# Side-chain substitutions in a minibinder against D-alanyl-D-alanine dipeptidase

The binder covered a loop-rich surface of a Verrucomicrobiota D-alanyl-D-alanine dipeptidase, where aromatic side chains lay among threonines, asparagines and charged residues. The binder itself was a 64-residue, three-helix protein.

Target sequence: MIPLRRILALGLLVLSSLHATEPMPHLLVNLATIDRPPLEEIRYATTNNFTGRQLYPFPGAYARHEVAAAIEKVQKELAAEGLGLKVYDAYRPLSVQQRMWDLIQDERYVSNPAKNKGRHTRGTAIDVTLVDKLGNELPMPTTFDDFTTRAHRDSKEWTPEQRKNSLLLEAVMKKHGFIPYPYEWWHFDFADWEKYPPLDISIKDLADGVKVATPVP

Starting binder sequence: MPEMSPEFRRRALEAVKRAYLRALEHGGNSIYLDEAVEEFGLTSDEFQELFREAVAEYIEARER

The two are predicted to dock like this:
């Protein structure tokens, strides 16, 4: 009686004989192209922002693929209630973050890229409000980029209506994988945002269909 | 939206400018901005108008 030994074959490695030349598809997704796209009011594409400077050449809201998919789910849920999102900002190129820092030089308002390359630069942060069926903003605790403590989620200064609307926004965003930022009722970070590196692909290059992310040191 | 009177606006702007400079000197502490908002009873829209002007003045001074 001869024992039969079974020889395990080593798995065949799939040989990649060529350097990958295919562009990195859809690293950042244009939020205008998703199902039920949010309204947009890209404040840094205008002078109507706290710096008084136009920082983007034209409007564009871009986000990581996973973030865009989560926003689709938020929009679907909000649409069932006759509501939607409006986006004030999303992906911000690291060079734009650097320019904002050079203008302001205050870590409470602008992350210093030498210490912290920021959340928006990763394509994982979004600044949003709620709109009704007509596209009108619901009452919120403050305007966008109000850096007073009235913007903080623990503020005691909110009216019942402002609190209701801000908590509704917070609840729907949390349900779909976003982390509310405590100091800005409009700001949300996608879960695991730390895993996404900062990027410096310009809004112009994104609009022109460039798909290759620029490495950030 | 109701407009601020010229005298009220002038005083409120000076308070916001001082608050911004104090915030910068003390690591961007938001409490100084809150003090200006409370003193003048500023809405968020009023504060943002004045704050943008305060920031613009700061930027221009540094660019000289």
């Amino acid at each position: 009686m001869i024992p039969l030994r079974r020889i395990l074959a080593l798995g065949l490695l799939v040989l990649s004989s060529l350097h990958a030349t295919e562009p990195m598809p859809h690293l950042l997704v244009n939020l205008a192209t998703i199902d039920r796209p949010p309204l947009e009011e890209i404040r840094y594409a205008t002078t109507n922002n706290f710096t008084g400077r136009q920082l983007y050449p034209f409007p564009g809201a871009y986000a990581r693929h996973e973030v865009a998919a989560a926003i689709e789910k938020v929009q679907k849920e909000l649409a069932a209630e006759g509501l939607g999102l409006k986006v004030y900002d999303a992906y911000r190129p690291l060079s734009v973050q650097q320019r904002m820092w050079d203008l302001i030089q205050d870590e409470r308002y602008v992350s210093n890229p030498a210490k912290n390359k920021g959340r928006h630069t990763r394509g994982t942060a979004i600044d949003v409000t709620l709109v009704d069926k007509l596209g009108n903003e619901l009452p919120m605790p403050t305007t966008f980029d109000d850096f007073t403590t009235r913007a903080h989620r623990d503020s005691k200064e909110w009216t019942p209506e402002q609190r209701k609307n801000s908590l509704l926004l917070e609840a729907v965003m949390k349900k779909h994988g976003f982390i509310p930022y405590p100091y800005e009722w409009w700001h949300f970070d996608f879960a695991d945002w730390e895993k996404y590196p900062p990027l410096d692909i310009s809004i112009k290059d994104l609009a022109d269909g460039v798909k290759v992310a620029t490495p950030v040191p | 939206m109701p407009e601020m009177s010229p005298e009220f606006r002038r005083r409120a702007l000076e308070a916001v400018k001082r608050a911004y400079l104090r915030a910068l000197e003390h690591g961007g502490n938001s409490i100084y901005l809150d003090e200006a908002v409370e003193e003048f009873g500023l809405t968020s829209d009023e504060f943002q108008e004045l704050f943008r002007e305060a920031v613009a003045e700061y930027i221009e001074a540094r660019e000289r």

All structures and binding effects were computed and would need confirmation by experiment. Each variant was built on and compared with the template, the best design up to that point. Substitutions always refer to the binder.

## Leu42Asp + Ser44Asn

Leu42Asp + Ser44Asn lowered predicted binding sharply, and no reliable complex emerged. The binder's loop residue Leu42 had hydrogen-bonded through its backbone to target Arg150. Ser44, on helix 3, had nestled against target Thr142 and Thr143 while hydrogen-bonding to Thr143 and Asp146. Asparagine may have been too large for this niche, although the substitutions were not separated.

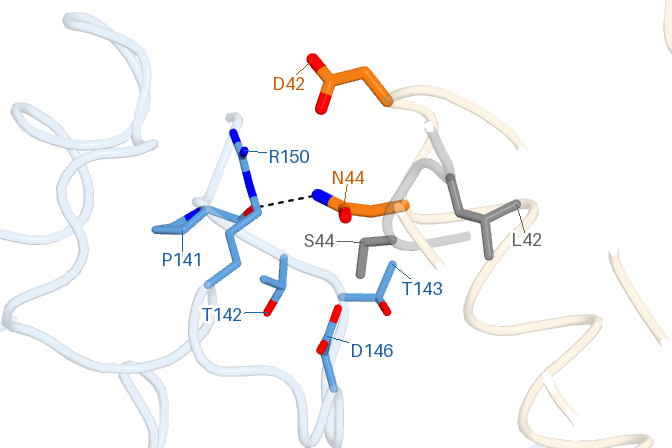
Leu42Asp + Ser44Asn beside target Thr143, Asp146 and Arg150, with old side chains gray, new ones orange and target residues blue. Each close-up shows one of several predicted models, with close polar atoms joined by dashes; the description keeps to bonds found in a majority of the models.

## Ser30Thr + Gln48Arg + Arg52Gln

Once Ser30Thr + Gln48Arg + Arg52Gln was introduced, the design became a weaker predicted binder. Ser30, on helix 2, had hydrogen-bonded to the backbone of target Phe147. On helix 3, Gln48 had bonded to the backbone of target Phe144 and Asp145, and Arg52 to target Asn48. The variant's placement was uncertain, so the new side chains could not be assessed.

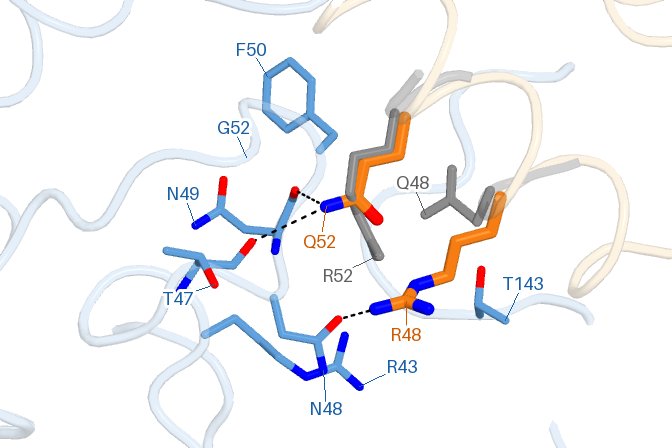
Gln48Arg + Arg52Gln near target Arg43, Asn48 and Asn49.

## Leu24Gly + Phe47Glu

Were the binder to take on Leu24Gly + Phe47Glu, the expected result would be a large loss of binding. Leu24, on helix 1, had rested against target Asp106, and Phe47, on helix 3, against target Asp146 and Thr148. No dependable pose remained. Glycine can destabilize a helix, and glutamate may have been repelled by Asp146.

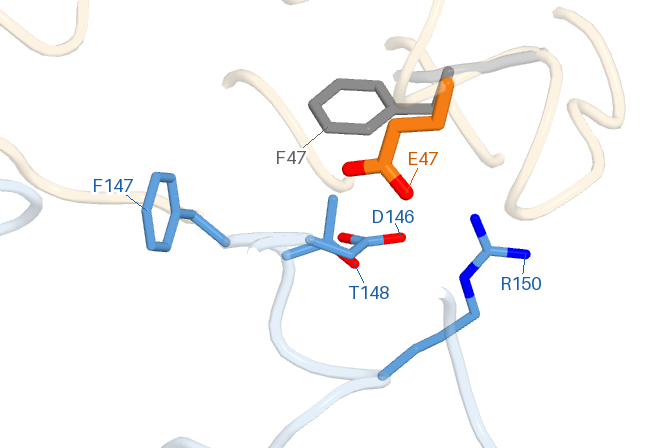
Phe47Glu, overlaid on the template's pose, near target Asp146 and Thr148.

## Asp45Glu + Gln48Arg + Arg52Gln

Asp45Glu + Gln48Arg + Arg52Gln raised predicted binding, and the variant became the template. On helix 3, the longer Glu45 lay against target Thr143, which aspartate had only grazed. Arg48 gave up glutamine's backbone bonds, leaned on Thr143 and took over hydrogen bonding to target Asn48, despite the nearby positive charge of target Arg43.

Gln52 hydrogen-bonded to the backbone of target Thr47 and Asn49 and fitted against Asn49, Phe50 and Gly52, a suitable role for an amide that both donates and accepts hydrogen bonds. Binder Leu33, Val55 and Ile59 also gained packing. Since the same substitutions at 48 and 52 had fared worse with Ser30Thr, either Thr30 was harmful, Glu45 was helpful, or both.

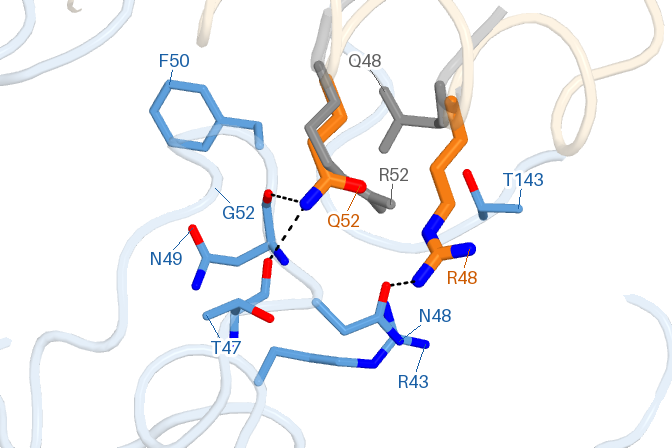
Gln48Arg + Arg52Gln beside target Arg43, Thr47, Asn48, Asn49 and Thr143.

## Glu25Trp + Ser30Phe + Gln52Ser

With Glu25Trp + Ser30Phe + Gln52Ser in place, the design became a far weaker predicted binder, lacking a settled pose. Binder Glu25 had made no lasting target contact. Phenylalanine removed the Ser30 hydroxyl that had bonded to the target backbone, and serine was probably too short to replace the bonds of Gln52.

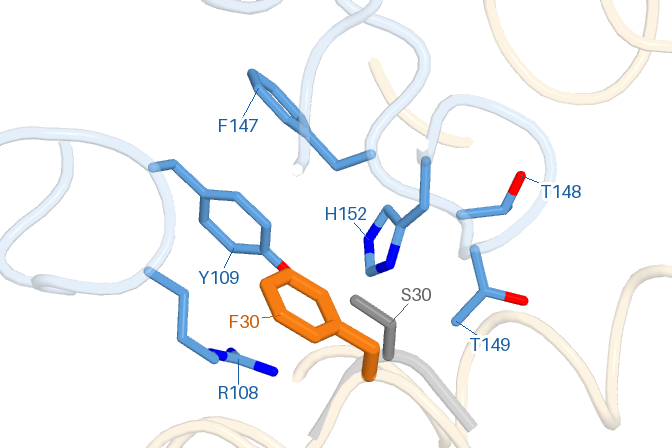
Ser30Phe near target Arg108, Tyr109 and Phe147.

## Leu42Tyr + Gln52Ala

Adopting Leu42Tyr + Gln52Ala would be expected to cost much of the binding. The complex could not be modelled reliably. Binder Leu42 had only brushed target Arg150 in this template, whereas Gln52 had gripped the target's Thr47–Gly52 loop. Alanine has no side-chain hydrogen-bonding group, making it the likelier cause, though tyrosine's bulk could have contributed.

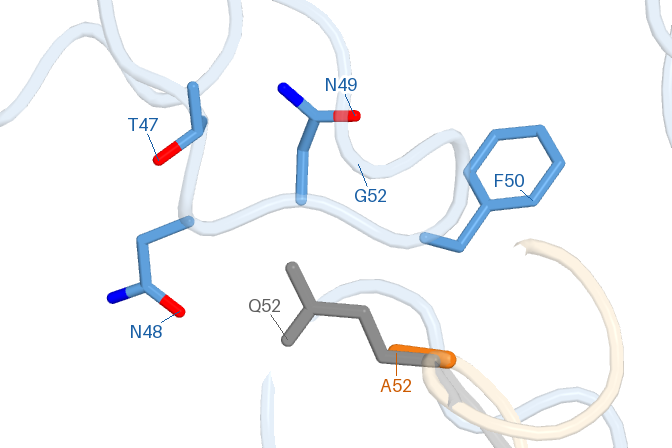
Gln52Ala beside target Thr47, Asn49 and Phe50.

## Ser30Ile + Arg48Asn + Phe51Ile + Arg62Gln

For Ser30Ile + Arg48Asn + Phe51Ile + Arg62Gln, predicted binding fell steeply and the pose was unresolved. On helix 3, Phe51 had packed against target Phe50 and Phe147, and Arg62 had hydrogen-bonded to the backbone of target Asp102 and Leu103. The variant removed that aromatic ring and the Ser30 hydroxyl and shortened both arginines, so no single cause could be assigned.

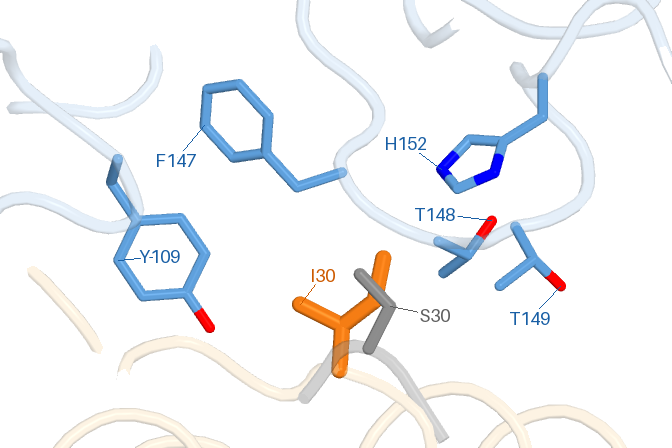
Ser30Ile, overlaid on the template's pose, near target Tyr109, Phe147 and Thr149.

## Ser5Pro + Leu21Gln + Ala56Ser + Glu60Asp

Once Ser5Pro + Leu21Gln + Ala56Ser + Glu60Asp was introduced, the design became a tighter predicted binder and was carried forward. None of the replaced residues had contacted the target steadily, nor did Pro5 or Gln21. On helix 3, however, Ser56 now hydrogen-bonded to target Arg53, Asp60 formed a salt bridge with it, and binder Ile59 settled against it. Surrounding the arginine with short, oxygen-bearing side chains plausibly explained the gain, although neither substitution was tested alone.

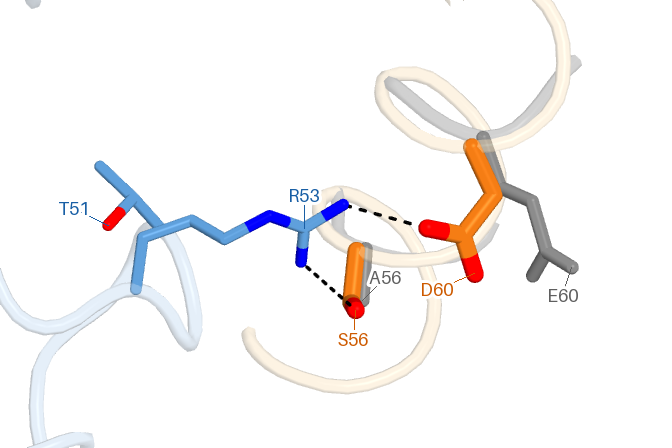
Ala56Ser + Glu60Asp beside target Thr51 and Arg53.

## Ser30Glu + Gln52Glu

Were Ser30Glu + Gln52Glu added, the predicted result would be a severe loss of binding. Binder Ser30 had hydrogen-bonded to target Arg108 in this template, but offering that arginine an acid yielded no credible complex. Glu52 kept glutamine's shape while losing its donor group, which may have left a charge facing the target's backbone carbonyls.

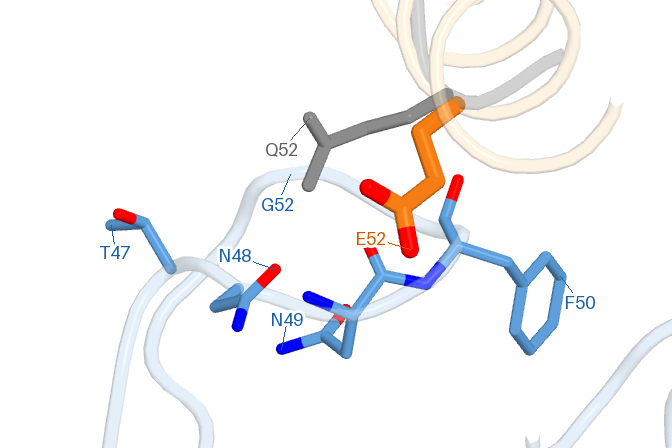
Gln52Glu, overlaid on the template's pose, near target Thr47, Asn48 and Asn49.

## Leu33Met + Ser44Asn + Gln52Arg

Leu33Met + Ser44Asn + Gln52Arg greatly reduced predicted binding, leaving the binder's position undefined. Leu33, on helix 2, had lain against target Tyr109 and Phe147, and methionine retained its nonpolar character. Asn44 again enlarged a closely fitted serine. Arg52 had been accommodated in the starting design, but here it may have competed with binder Arg48 for target Asn48.

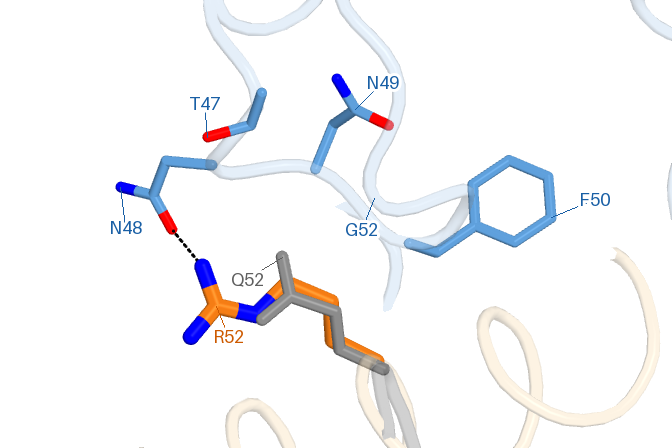
Gln52Arg near target Asn48, Asn49 and Phe50.

## Ser30Gln + Leu42Thr + Phe47Asp + Gln52Leu

After Ser30Gln + Leu42Thr + Phe47Asp + Gln52Leu, the design was a much weaker predicted binder with no trustworthy pose. Leu52 could not reproduce glutamine's hydrogen bonds, and Asp47 replaced a ring with an acid near target Asp146. The binder's bonds from Ser30 to target Arg108 and from the Leu42 backbone to target Arg150 may also have been disturbed.

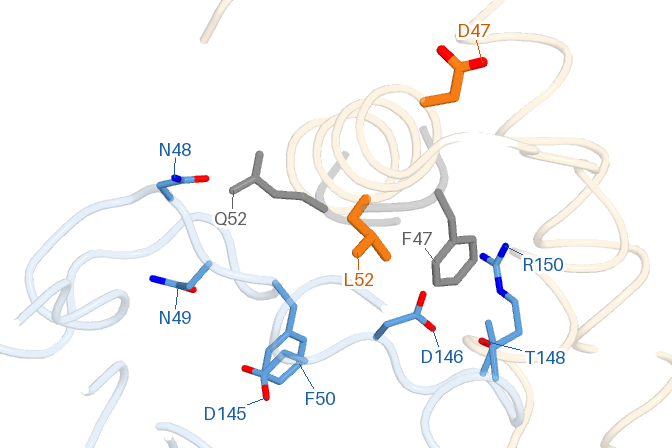
Phe47Asp + Gln52Leu, overlaid on the template's pose, near target Asn49, Phe50, Asp146 and Thr148.

## Tyr20His + Arg48Glu

Taking on Tyr20His + Arg48Glu would be expected to weaken binding greatly. No convincing complex was obtained. Tyr20, on helix 1, had packed against target Tyr109. Glu48 might have attracted target Arg43, but any such benefit apparently failed to offset the smaller ring at 20, the loss of arginine's contacts with target Asn48 and Thr143, or both.

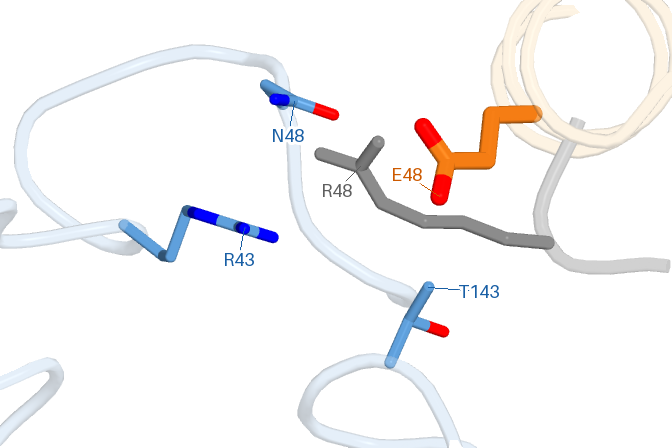
Arg48Glu near target Arg43, Asn48 and Thr143.

## Leu33Met + Phe47Ala + Asp60Lys

With Leu33Met + Phe47Ala + Asp60Lys, computed binding dropped heavily and the pose became unreliable. Besides altering the packing at binder position 33, the variant removed the ring that had covered target Asp146 and Thr148. Lys60 also put a positive charge where aspartate had paired with target Arg53. Lost packing and repulsion were both plausible causes.

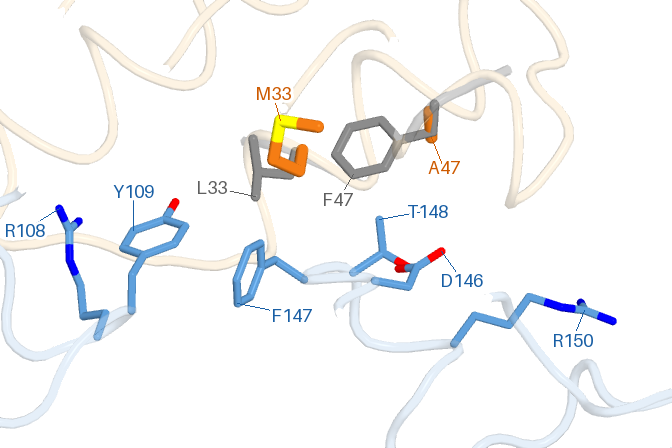
Leu33Met + Phe47Ala near target Tyr109, Asp146, Phe147 and Thr148.

## Val37Gln + Ser44Gln + Arg48Leu

Once Val37Gln + Ser44Gln + Arg48Leu was introduced, the design became a far poorer predicted binder that could not be placed with confidence. Val37, on helix 2, had only skimmed target Thr148 and Arg150. Glutamine, like asparagine, may have overfilled the Ser44 niche, and Leu48 could not hydrogen-bond to target Asn48.

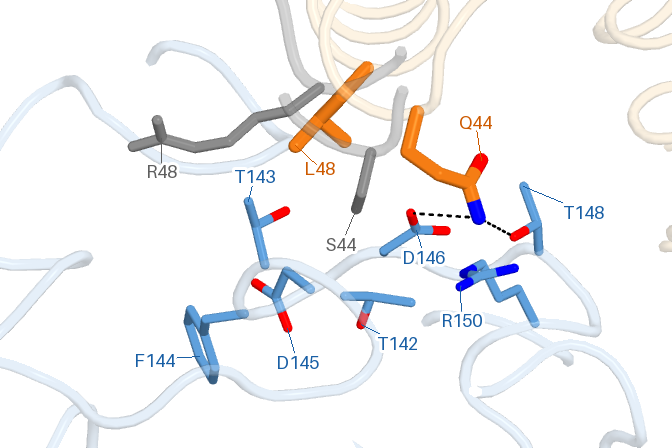
Ser44Gln + Arg48Leu near target Thr142, Thr143 and Asp146.

## Pro2Thr + Glu3Asn

Were the binder given Pro2Thr + Glu3Asn, essentially no change in binding would be expected. Both positions lay in the N-terminal loop and made no persistent target contact before or after substitution. The template was retained.

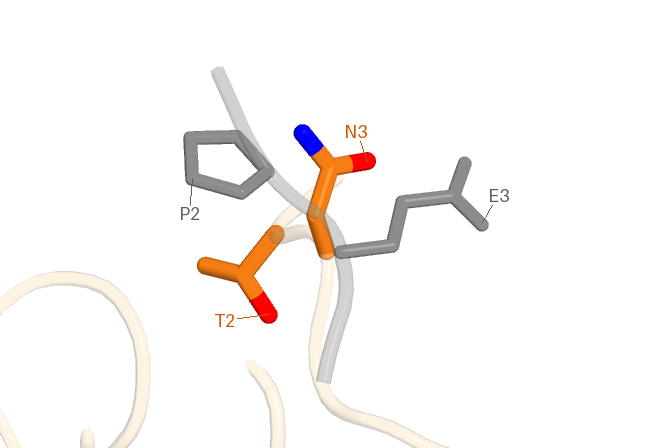
Pro2Thr + Glu3Asn, with the old binder overlaid on the new pose and no target residue close enough to draw.

## Gly28Asn + Glu45Asp + Asp60Thr + Glu63Met

Gly28Asn + Glu45Asp + Asp60Thr + Glu63Met cut predicted binding sharply, although a pose was still modelled. In a binder loop, Asn28 kept glycine's backbone bond to target Arg108 and added packing and a hydrogen bond with target Asp106. However, Thr60 and Met63 lost the salt bridges to target Arg53, Asp45 scarcely reached target Thr143, and binder Leu42 lost its bond to target Arg150. These losses apparently outweighed the new contacts.

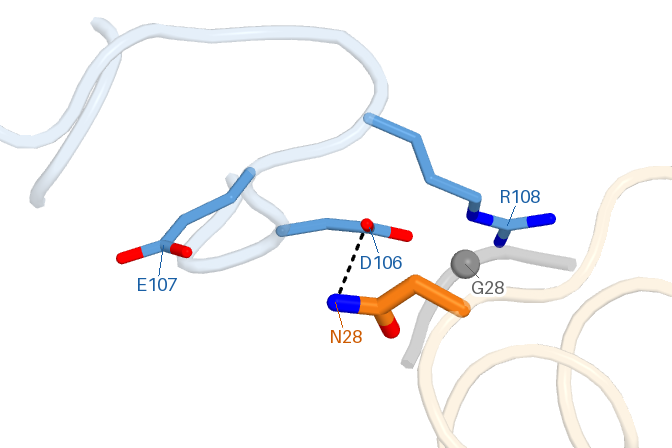
Gly28Asn beside target Asp106, Glu107 and Arg108.

## Leu24Tyr + Phe51Val + Gln52Tyr + Ser56Ala

With Leu24Tyr + Phe51Val + Gln52Tyr + Ser56Ala installed, the design became a much weaker predicted binder without a reliable pose. Valine was probably too small to span target Phe50, Tyr109 and Phe147 as Phe51 had. Tyrosines replaced the leucine beside target Asp106 and the amide bonded to the Thr47–Gly52 loop, while Ala56 removed a hydroxyl that had engaged target Arg53.

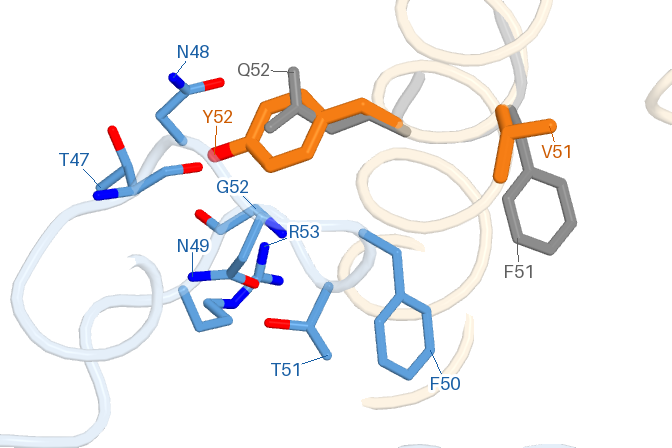
Phe51Val + Gln52Tyr, overlaid on the template's pose, near target Asn49, Phe50 and Gly52.

## Pro2Thr + Arg62Glu

Were the binder to take on Pro2Thr + Arg62Glu, the predicted result would be an improvement in binding, and this variant became the template. Arg62 had hydrogen-bonded to target Gln105 and the backbone of Asp102 and Leu103. Glu62 instead formed a salt bridge with target Arg99.

The neighboring interface also shifted. Binder Tyr20 and Leu33 left target Tyr109, and binder Leu24 left target Asp106. In exchange, Tyr20 bonded to the backbone of target Leu103, while binder Asp34 and Phe51 gained packing with target Thr148 and Ile104, respectively. Thr2 made no steady contact and had been part of a neutral variant, so the charge reversal was the probable, though not isolated, cause.

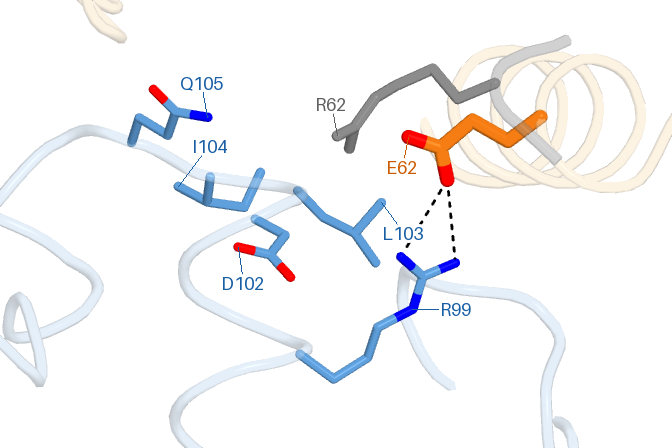
Arg62Glu beside target Arg99, Asp102, Leu103 and Gln105.

## The resulting design and the target's preferences

The best design combined Pro2Thr + Ser5Pro + Leu21Gln + Asp45Glu + Gln48Arg + Arg52Gln + Ala56Ser + Glu60Asp + Arg62Glu. Its predicted binding far exceeded that of the starting design, and its interface was modelled with confidence.

Final binder sequence: MTEMPPEFRRRALEAVKRAYQRALEHGGNSIYLDEAVEEFGLTSEEFRELFQEAVSEYIDAEER

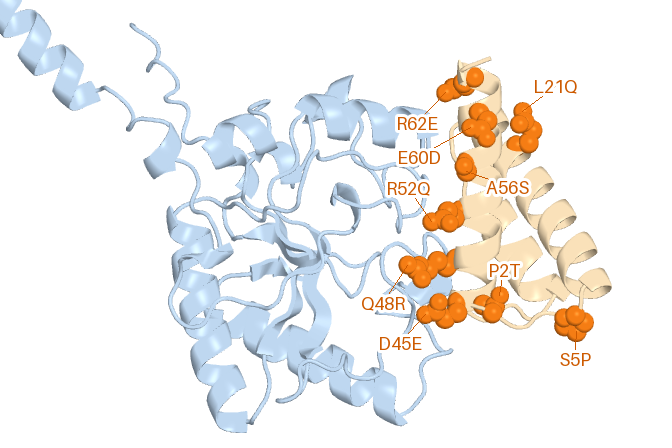
The whole final complex, with the target pale blue, the binder pale orange and side chains differing from the start as orange spheres.

The predictions favored an interface carried mainly by binder helix 3. At its center were aromatic rings, Phe47 against target Thr148 and Phe51 against target Phe50, Ile104 and Phe147, with binder Val55, Tyr58 and Ile59 covering target Leu103. Polar groups of suitable length surrounded them: a small hydroxyl at 44 for target Thr143 and Asp146, glutamate at 45 for Thr143, arginine at 48 for Asn48, and glutamine at 52 for the backbone of Thr47 and Asn49. Target Arg53 suited a hydroxyl at 56 and an acid at 60, and target Arg99 an acid at 62. On helix 2, Ser30 and Asp34 hydrogen-bonded to target Arg108 and Thr149, respectively.

The predictions argued against enlarging Ser30 or Ser44, replacing the rings at 47 or 51, exchanging Gln52, shortening Arg48, or removing the acids facing target Arg53. Because every variant combined substitutions, these preferences were inferred from recurring patterns and modelled contacts rather than established position by position.